# Substitutions in a minibinder against MraZ

The target is the transcriptional regulator MraZ from Halalkalibacterium halodurans.

Target sequence: MFMGEYRHNVDEKGRMIIPAKFREELGETFVVTRGLDRCLFVYPQVEWKKLEESLKNLPFTKKDARAFTRFFFSGATECELDKQGRVNIASPLREFAQLKKECVVIGVSNRVEIWSKELWEEYFAESEESFSEIAENIVDFDL

Starting binder: NERRAYLRALAAYYRGKYGEALEILRELLKISNSGDYRFFIMEIYMASKDPERREEALAILDEVEASQ

Co-folded model of the target and the binder:
Amino acid sequence: MFMGEYRHNVDEKGRMIIPAKFREELGETFVVTRGLDRCLFVYPQVEWKKLEESLKNLPFTKKDARAFTRFFFSGATECELDKQGRVNIASPLREFAQLKKECVVIGVSNRVEIWSKELWEEYFAESEESFSEIAENIVDFDL
Amino acid sequence: NERRAYLRALAAYYRGKYGEALEILRELLKISNSGDYRFFIMEIYMASKDPERREEALAILDEVEASQ
Repeated sequence: MFMGEYRHNVDEKGRMIIPAKFREELGETFVVTRGLDRCLFVYPQVEWKKLEESLKNLPFTKKDARAFTRFFFSGATECELDKQGRVNIASPLREFAQLKKECVVIGVSNRVEIWSKELWEEYFAESEESFSEIAENIVDFDL
Repeated sequence: NERRAYLRALAAYYRGKYGEALEILRELLKISNSGDYRFFIMEIYMASKDPERREEALAILDEVEASQ
């Protein structure tokens, strides 16, 4: 189970520290692919295989299901941690996620996600606004 | 604003509120038939264990396809 938020830089060669708290569950080999909204999804092999099995439930006669499968798998790269706990993120994936230097690494239950700091802050700001609207609505009802 | 609505759908998705995310995406698809919105619906389909949410996801995609 992955939880937490960490900040690490990607270097000029595309290497980035994976938080120590994630390394044991992630394993020595894992899959990095494109995620939603210009982030990267990082899956342990076990979770990646569950995704492959779930493809049996996709309605492959549907255009969108086939396009999703191509997008998800064609961007997928098997990766390894080096001795310092770093992953090498291929250039196409770094370009997709706009990873320049500062990154945010988060645990989301069954996967790890890598965000550019800039895009993460945009997402977080919008999420806080939505939570504030919910809280304000609750207060209005009581008053 | 289309971008803010998309981010709200993303927040709902990460909180496990798949029905809420799907409703937002249905409305977004009325504004724009974006491949990103349709991919998001497929991701919700894959993430959800609830048959009702899976049926809802596919129904939205069918509605968009029928309108073309």

All structures and outcomes here are computed, with predicted complexes scored at their binding interface, and none is measured.

## Phe39Met

Predicted binding is unchanged by Phe39Met, in the binder's third helix. Methionine lies against the same target residues as the ring it replaces: Ala67, Phe68 and Phe71. This greasy patch apparently accepts a flexible hydrophobic chain too. The starting design remains the parent.

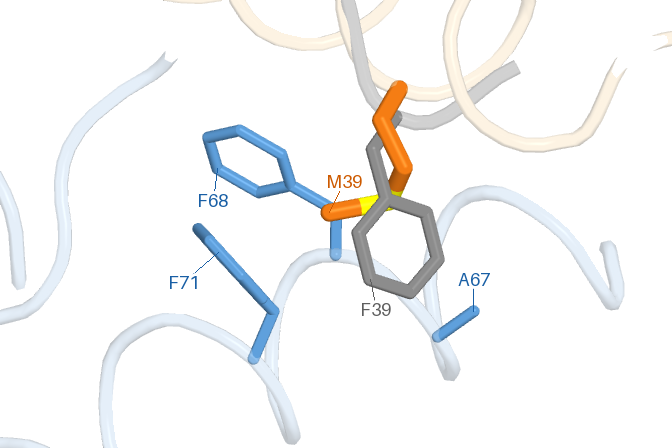
Phe39Met beside target Ala67, Phe68 and Phe71, with the old side chain gray, the new one orange and target residues blue. Each close-up shows one of several predicted models, with close polar atoms joined by dashes; the discussion ignores those that don't recur across predictions.

## Tyr13Val

The Tyr13Val mutant is predicted to bind worse. In the parent, this first-helix tyrosine rests on target Leu36 and hydrogen-bonds to target Arg111. Valine is short and has no hydroxyl, but the mutant cannot be placed reliably, so its contacts are unknown. Tyr13 stays.

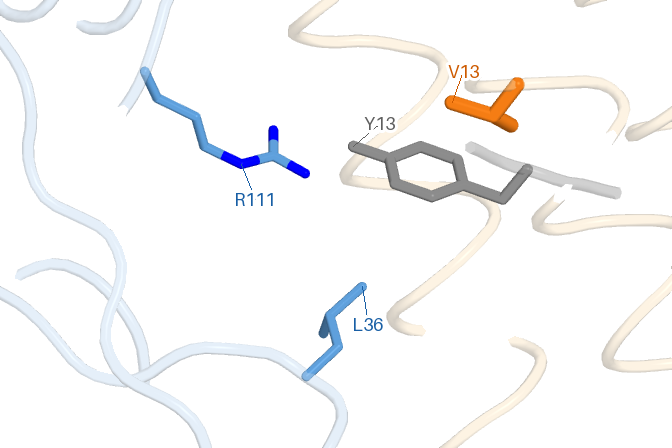
Tyr13Val with target Leu36 and Arg111.

## Phe39Tyr

Phe39Tyr improves predicted binding. The ring keeps target Phe68 and Phe71 and trades Ala67 for Leu36, while binder Arg8 gains a hydrogen bond to target Ser130. No hydrogen bond appears for the new hydroxyl, so the benefit may come from a subtle change in fit. This mutant becomes the parent.

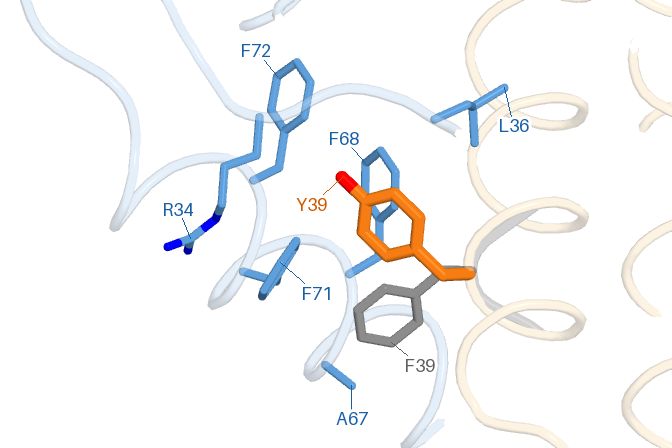
Phe39Tyr among target Arg34, Leu36, Ala67, Phe68, Phe71 and Phe72.

## Glu65Arg

With Glu65Arg, in the fourth helix, predicted affinity stays about level. The glutamate only grazes target Lys63, whereas arginine forms a salt bridge with target Asp64. Losses elsewhere may cancel that gain: binder Arg38 no longer packs against Asp64, and binder Arg8 and Leu58 lose target Ser130 and Pro59, respectively. The substitution is not kept.

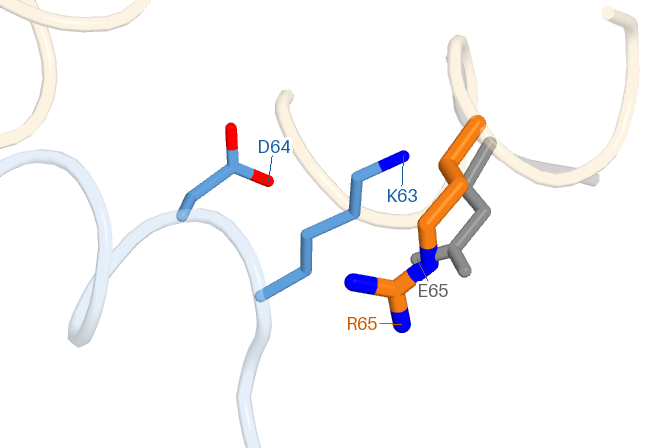
Glu65Arg near target Lys63 and Asp64.

## Arg4Ile

Arg4Ile is predicted to diminish binding sharply. Arg4, early in the first helix, forms salt bridges with target Glu126 and Glu129, while isoleucine merely leans on Glu133. Binder Leu7 also comes away from target Glu122 and Tyr123. The positive charge probably holds this end of the binder against the target's acidic helix, so Arg4 stays.

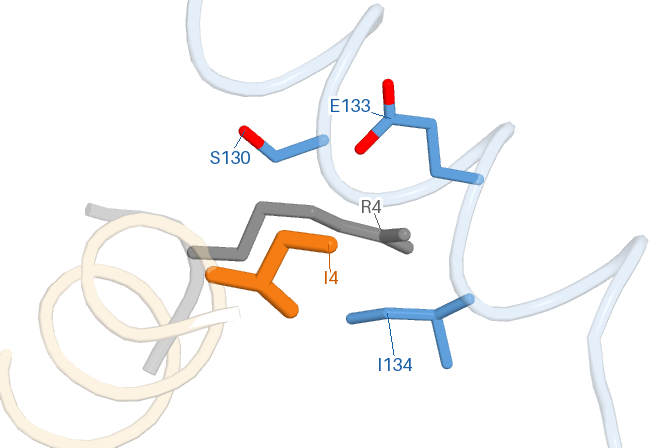
Arg4Ile near target Ser130, Glu133 and Ile134, with the old binder overlaid on the new pose.

## Lys49Glu

Lys49Glu is inferior to the parent by the score. Neither residue at this loop position touches the target consistently, so direct contacts do not explain the result. Farther away, binder Arg4 loses its salt bridge to target Glu126 amid other rearrangements. Added negative charge might be unwelcome near an acidic target, but that is a guess. Lys49 is retained.

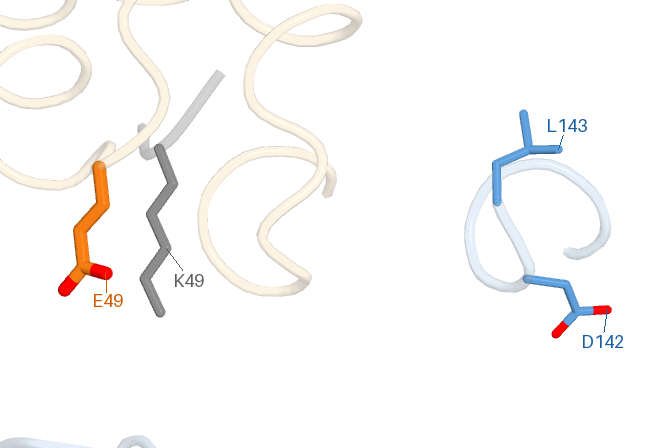
Lys49Glu with target Asp142 and Leu143.

## Glu43Lys

Predicted affinity is far lower for Glu43Lys. In the parent, this third-helix glutamate touches target Leu36 and pairs with target Arg111. Lysine would turn that attraction into repulsion, a plausible cause, although the model gives no trustworthy pose to check. The mutant is discarded.

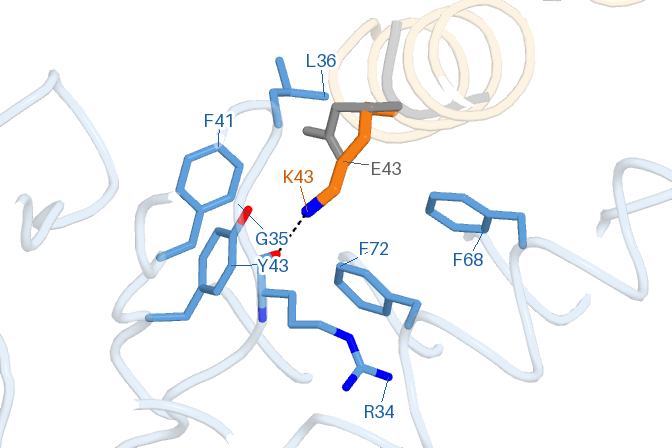
Glu43Lys amid target Arg34, Gly35, Leu36, Phe41, Tyr43, Phe68 and Phe72.

## Glu43Leu

Glu43Leu reduces predicted binding. Leucine keeps target Leu36 and reaches Phe41, Phe68 and Phe72, but it cannot pair with Arg111. The pose also shifts, and binder Arg3 and Arg4 give up salt bridges they had in the parent. Together with the lysine result, this suggests that an acid suits the site better than extra hydrophobic contact does. Glu43 stays.

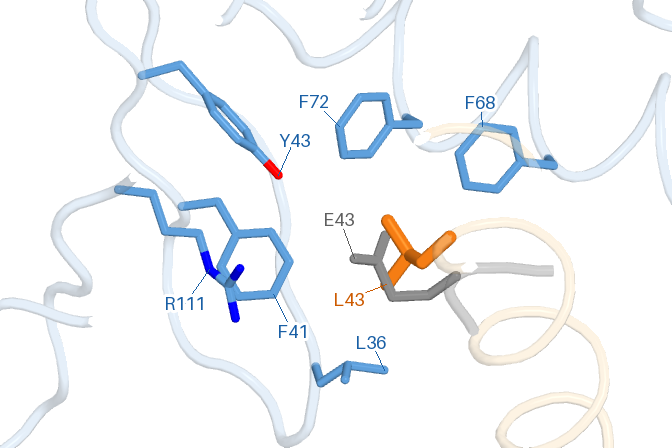
Glu43Leu with target Leu36, Phe41, Tyr43, Phe68, Phe72 and Arg111.

## Tyr13Arg

The Tyr13Arg mutant is predicted to bind much worse. Tyrosine's packing against target Leu36 and its hydrogen bond to Arg111 give way to a positive charge close to Arg111. Valine and arginine both remove the ring and hydroxyl, and repulsion probably explains the steeper drop here. The parent keeps Tyr13.

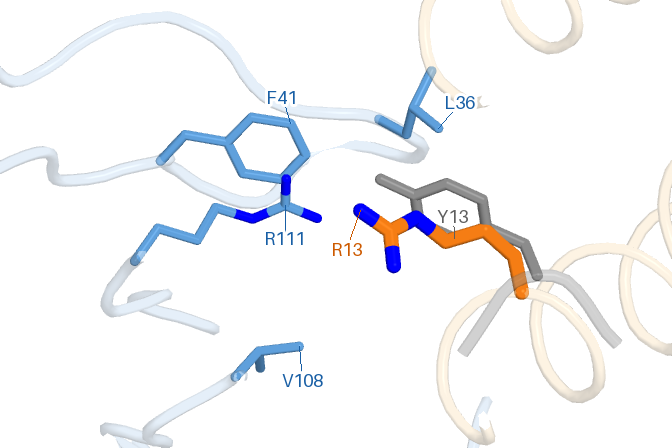
Tyr13Arg beside target Leu36, Phe41, Val108 and Arg111.

## Ala11His

Ala11His is predicted to boost binding. The small first-helix alanine simply touches target Tyr123 and Ser127. Histidine keeps both, extends to Glu126, and hydrogen-bonds to the Tyr123 side chain and the backbone of Tyr123 and Ser127. It seems to fill spare room while satisfying polar groups that a methyl cannot. The new parent carries Phe39Tyr/Ala11His.

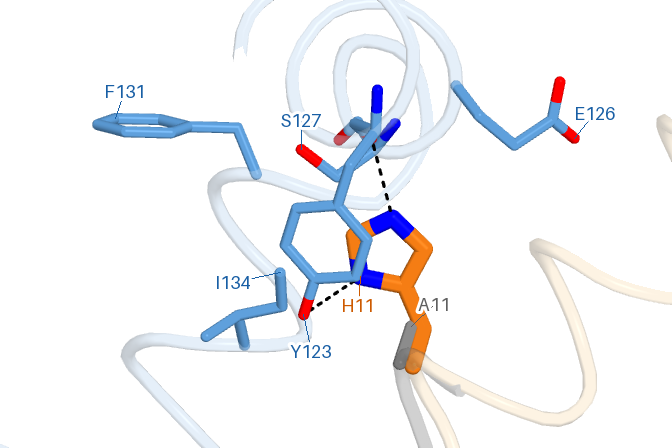
Ala11His with target Tyr123, Glu126, Ser127, Phe131 and Ile134.

## Asp36Glu

Asp36Glu makes no real difference to predicted binding. The third-helix aspartate has no persistent target contact, and the longer glutamate brings its charge near target Asp37. Any repulsion is apparently too weak to matter, and the parent stays as it is.

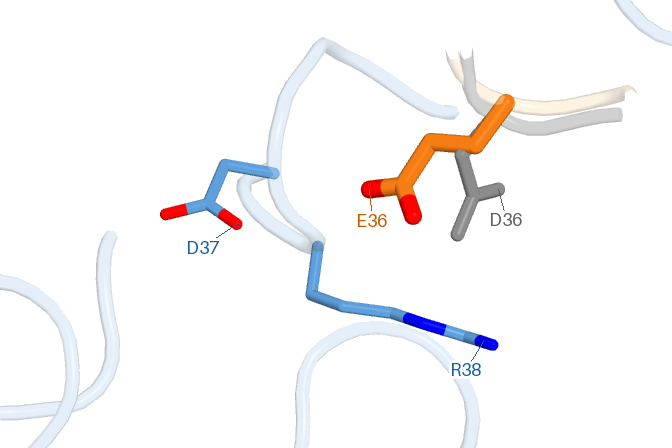
Binder Asp36Glu near target Asp37 and Arg38.

## Leu7Lys

Predicted affinity drops with Leu7Lys. Leucine, in the first helix, nestles against target Glu122, Tyr123 and Glu126. Lysine hydrogen-bonds to the Glu122 backbone but loses Glu126 and forms no salt bridge, while binder Arg3 and Arg4 lose theirs to target Asp37 and Glu126, respectively. Despite the surrounding acids, this spot seems to call for hydrophobic packing. Leu7 stays.

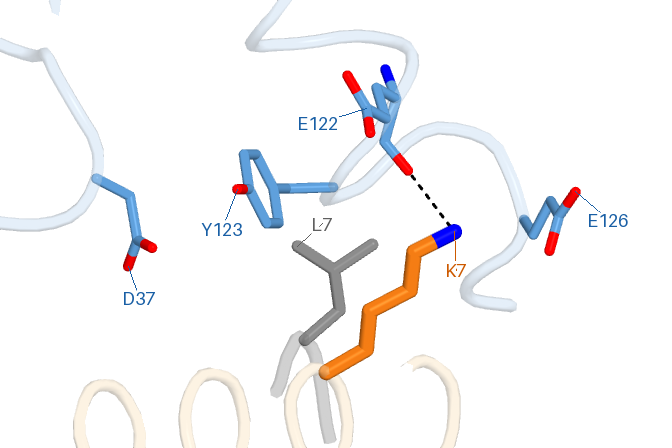
Leu7Lys against target Asp37, Glu122, Tyr123 and Glu126.

## Arg15Gln

Arg15Gln leaves predicted binding essentially unchanged. Neither side chain at this first-helix position holds onto the target. Binder Arg8 gains a salt bridge to target Glu133 while binder His11 loses its hydrogen bonds to the target backbone, changes that may offset each other. Arg15 is retained.

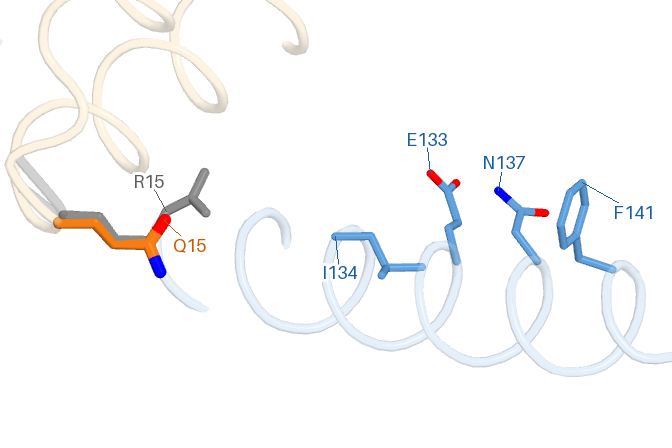
Arg15Gln with target Glu133, Ile134, Asn137 and Phe141.

## Tyr14His

Tyr14His is superior by the score. Like tyrosine, this first-helix histidine packs against target Val108, Glu113 and Tyr123 and hydrogen-bonds to Glu113. It gives up Trp115 but adds a hydrogen bond to Tyr123.

The smaller ring may also let the helix settle: binder Leu10 now meets target Trp115, binder Tyr13 packs against Arg111, and binder Arg8 pairs with Glu126. The parent becomes Phe39Tyr/Ala11His/Tyr14His.

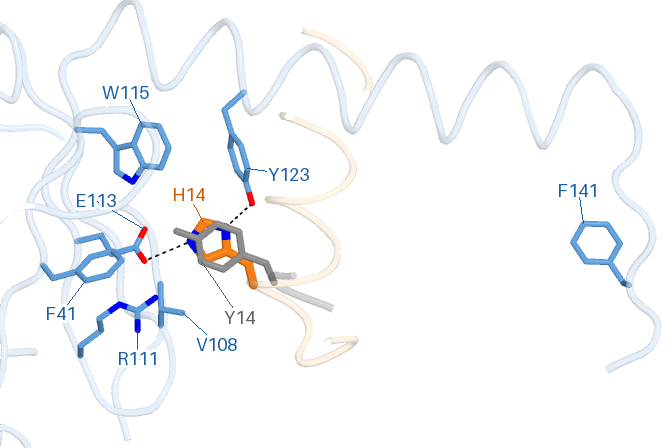
Tyr14His among target Phe41, Val108, Arg111, Glu113, Trp115, Tyr123 and Phe141.

## Met46Leu

Predicted binding is reduced by Met46Leu. From the third helix, methionine spans target Ser54, Leu55, Leu58 and Phe68, while leucine reaches only Phe68. Both are hydrophobic, so the difference probably lies in methionine's length and flexibility. Met46 stays.

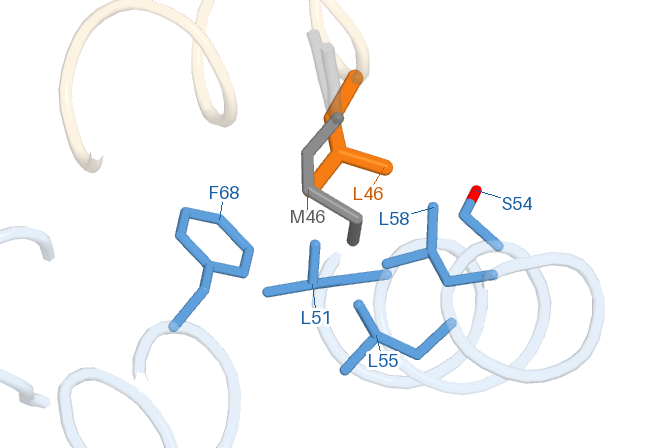
Met46Leu with target Leu51, Ser54, Leu55, Leu58 and Phe68.

## Tyr39Leu

Tyr39Leu is predicted to bind about as well as the parent. Leucine keeps target Phe68 and Phe71 but loses Leu36, and binder Tyr45 loses target Pro59. The Leu36 contact is thus dispensable in this background, so it is a doubtful explanation for tyrosine's earlier advantage over phenylalanine. Tyr39 is retained.

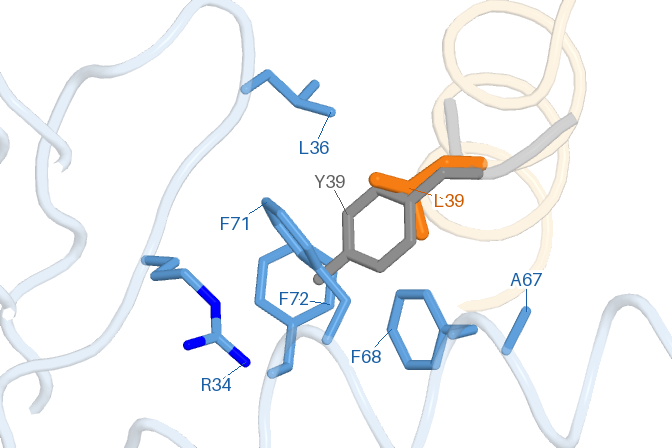
Tyr39Leu among target Arg34, Leu36, Ala67, Phe68, Phe71 and Phe72.

## The resulting design

The best design is Ala11His/Tyr14His/Phe39Tyr. It is predicted to bind far better than the start, and its interface is modelled with confidence.

Final sequence: NERRAYLRALHAYHRGKYGEALEILRELLKISNSGDYRYFIMEIYMASKDPERREEALAILDEVEASQ

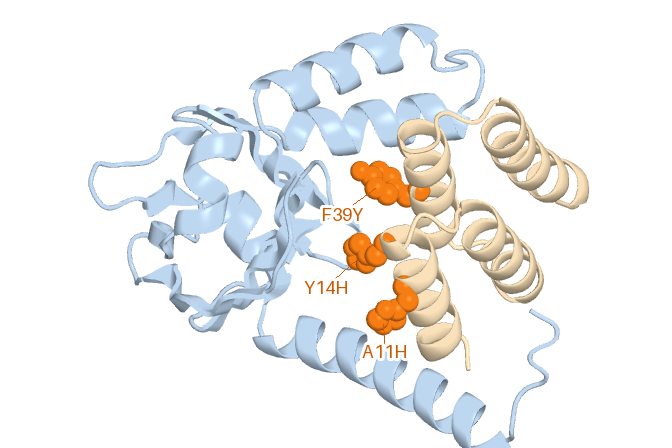
The whole final complex, with MraZ pale blue, the binder pale orange and the substituted side chains as orange spheres.

## What MraZ wants from a binder

The binder's first and third helices carry most of the interface. Along the first, the predictions favor arginine at position 4, facing target Glu126, Glu129 and Glu133, and hydrophobic leucine at 7. They favor histidines at 11 and 14, which combine packing with hydrogen bonds around target Tyr123, Ser127 and Glu113.

Near target Leu36 and Arg111, the predictions favor tyrosine at binder position 13 and glutamate at 43, although the Glu43 salt bridge is not evident in the final model. The target's hydrophobic patch around Phe68 favors methionine's reach at binder position 46. Position 39 is more tolerant: tyrosine beats phenylalanine, methionine matches phenylalanine, and leucine matches tyrosine in a later parent.

The substitutions tried at binder positions 15, 36 and 65 make little predicted difference. The predictions argue most strongly against placing a positive charge at 13 or 43, near target Arg111, or removing the one at 4. They also disfavor valine at 13, lysine at 7, leucine at 43 or 46 and, for less clear reasons, glutamate at 49.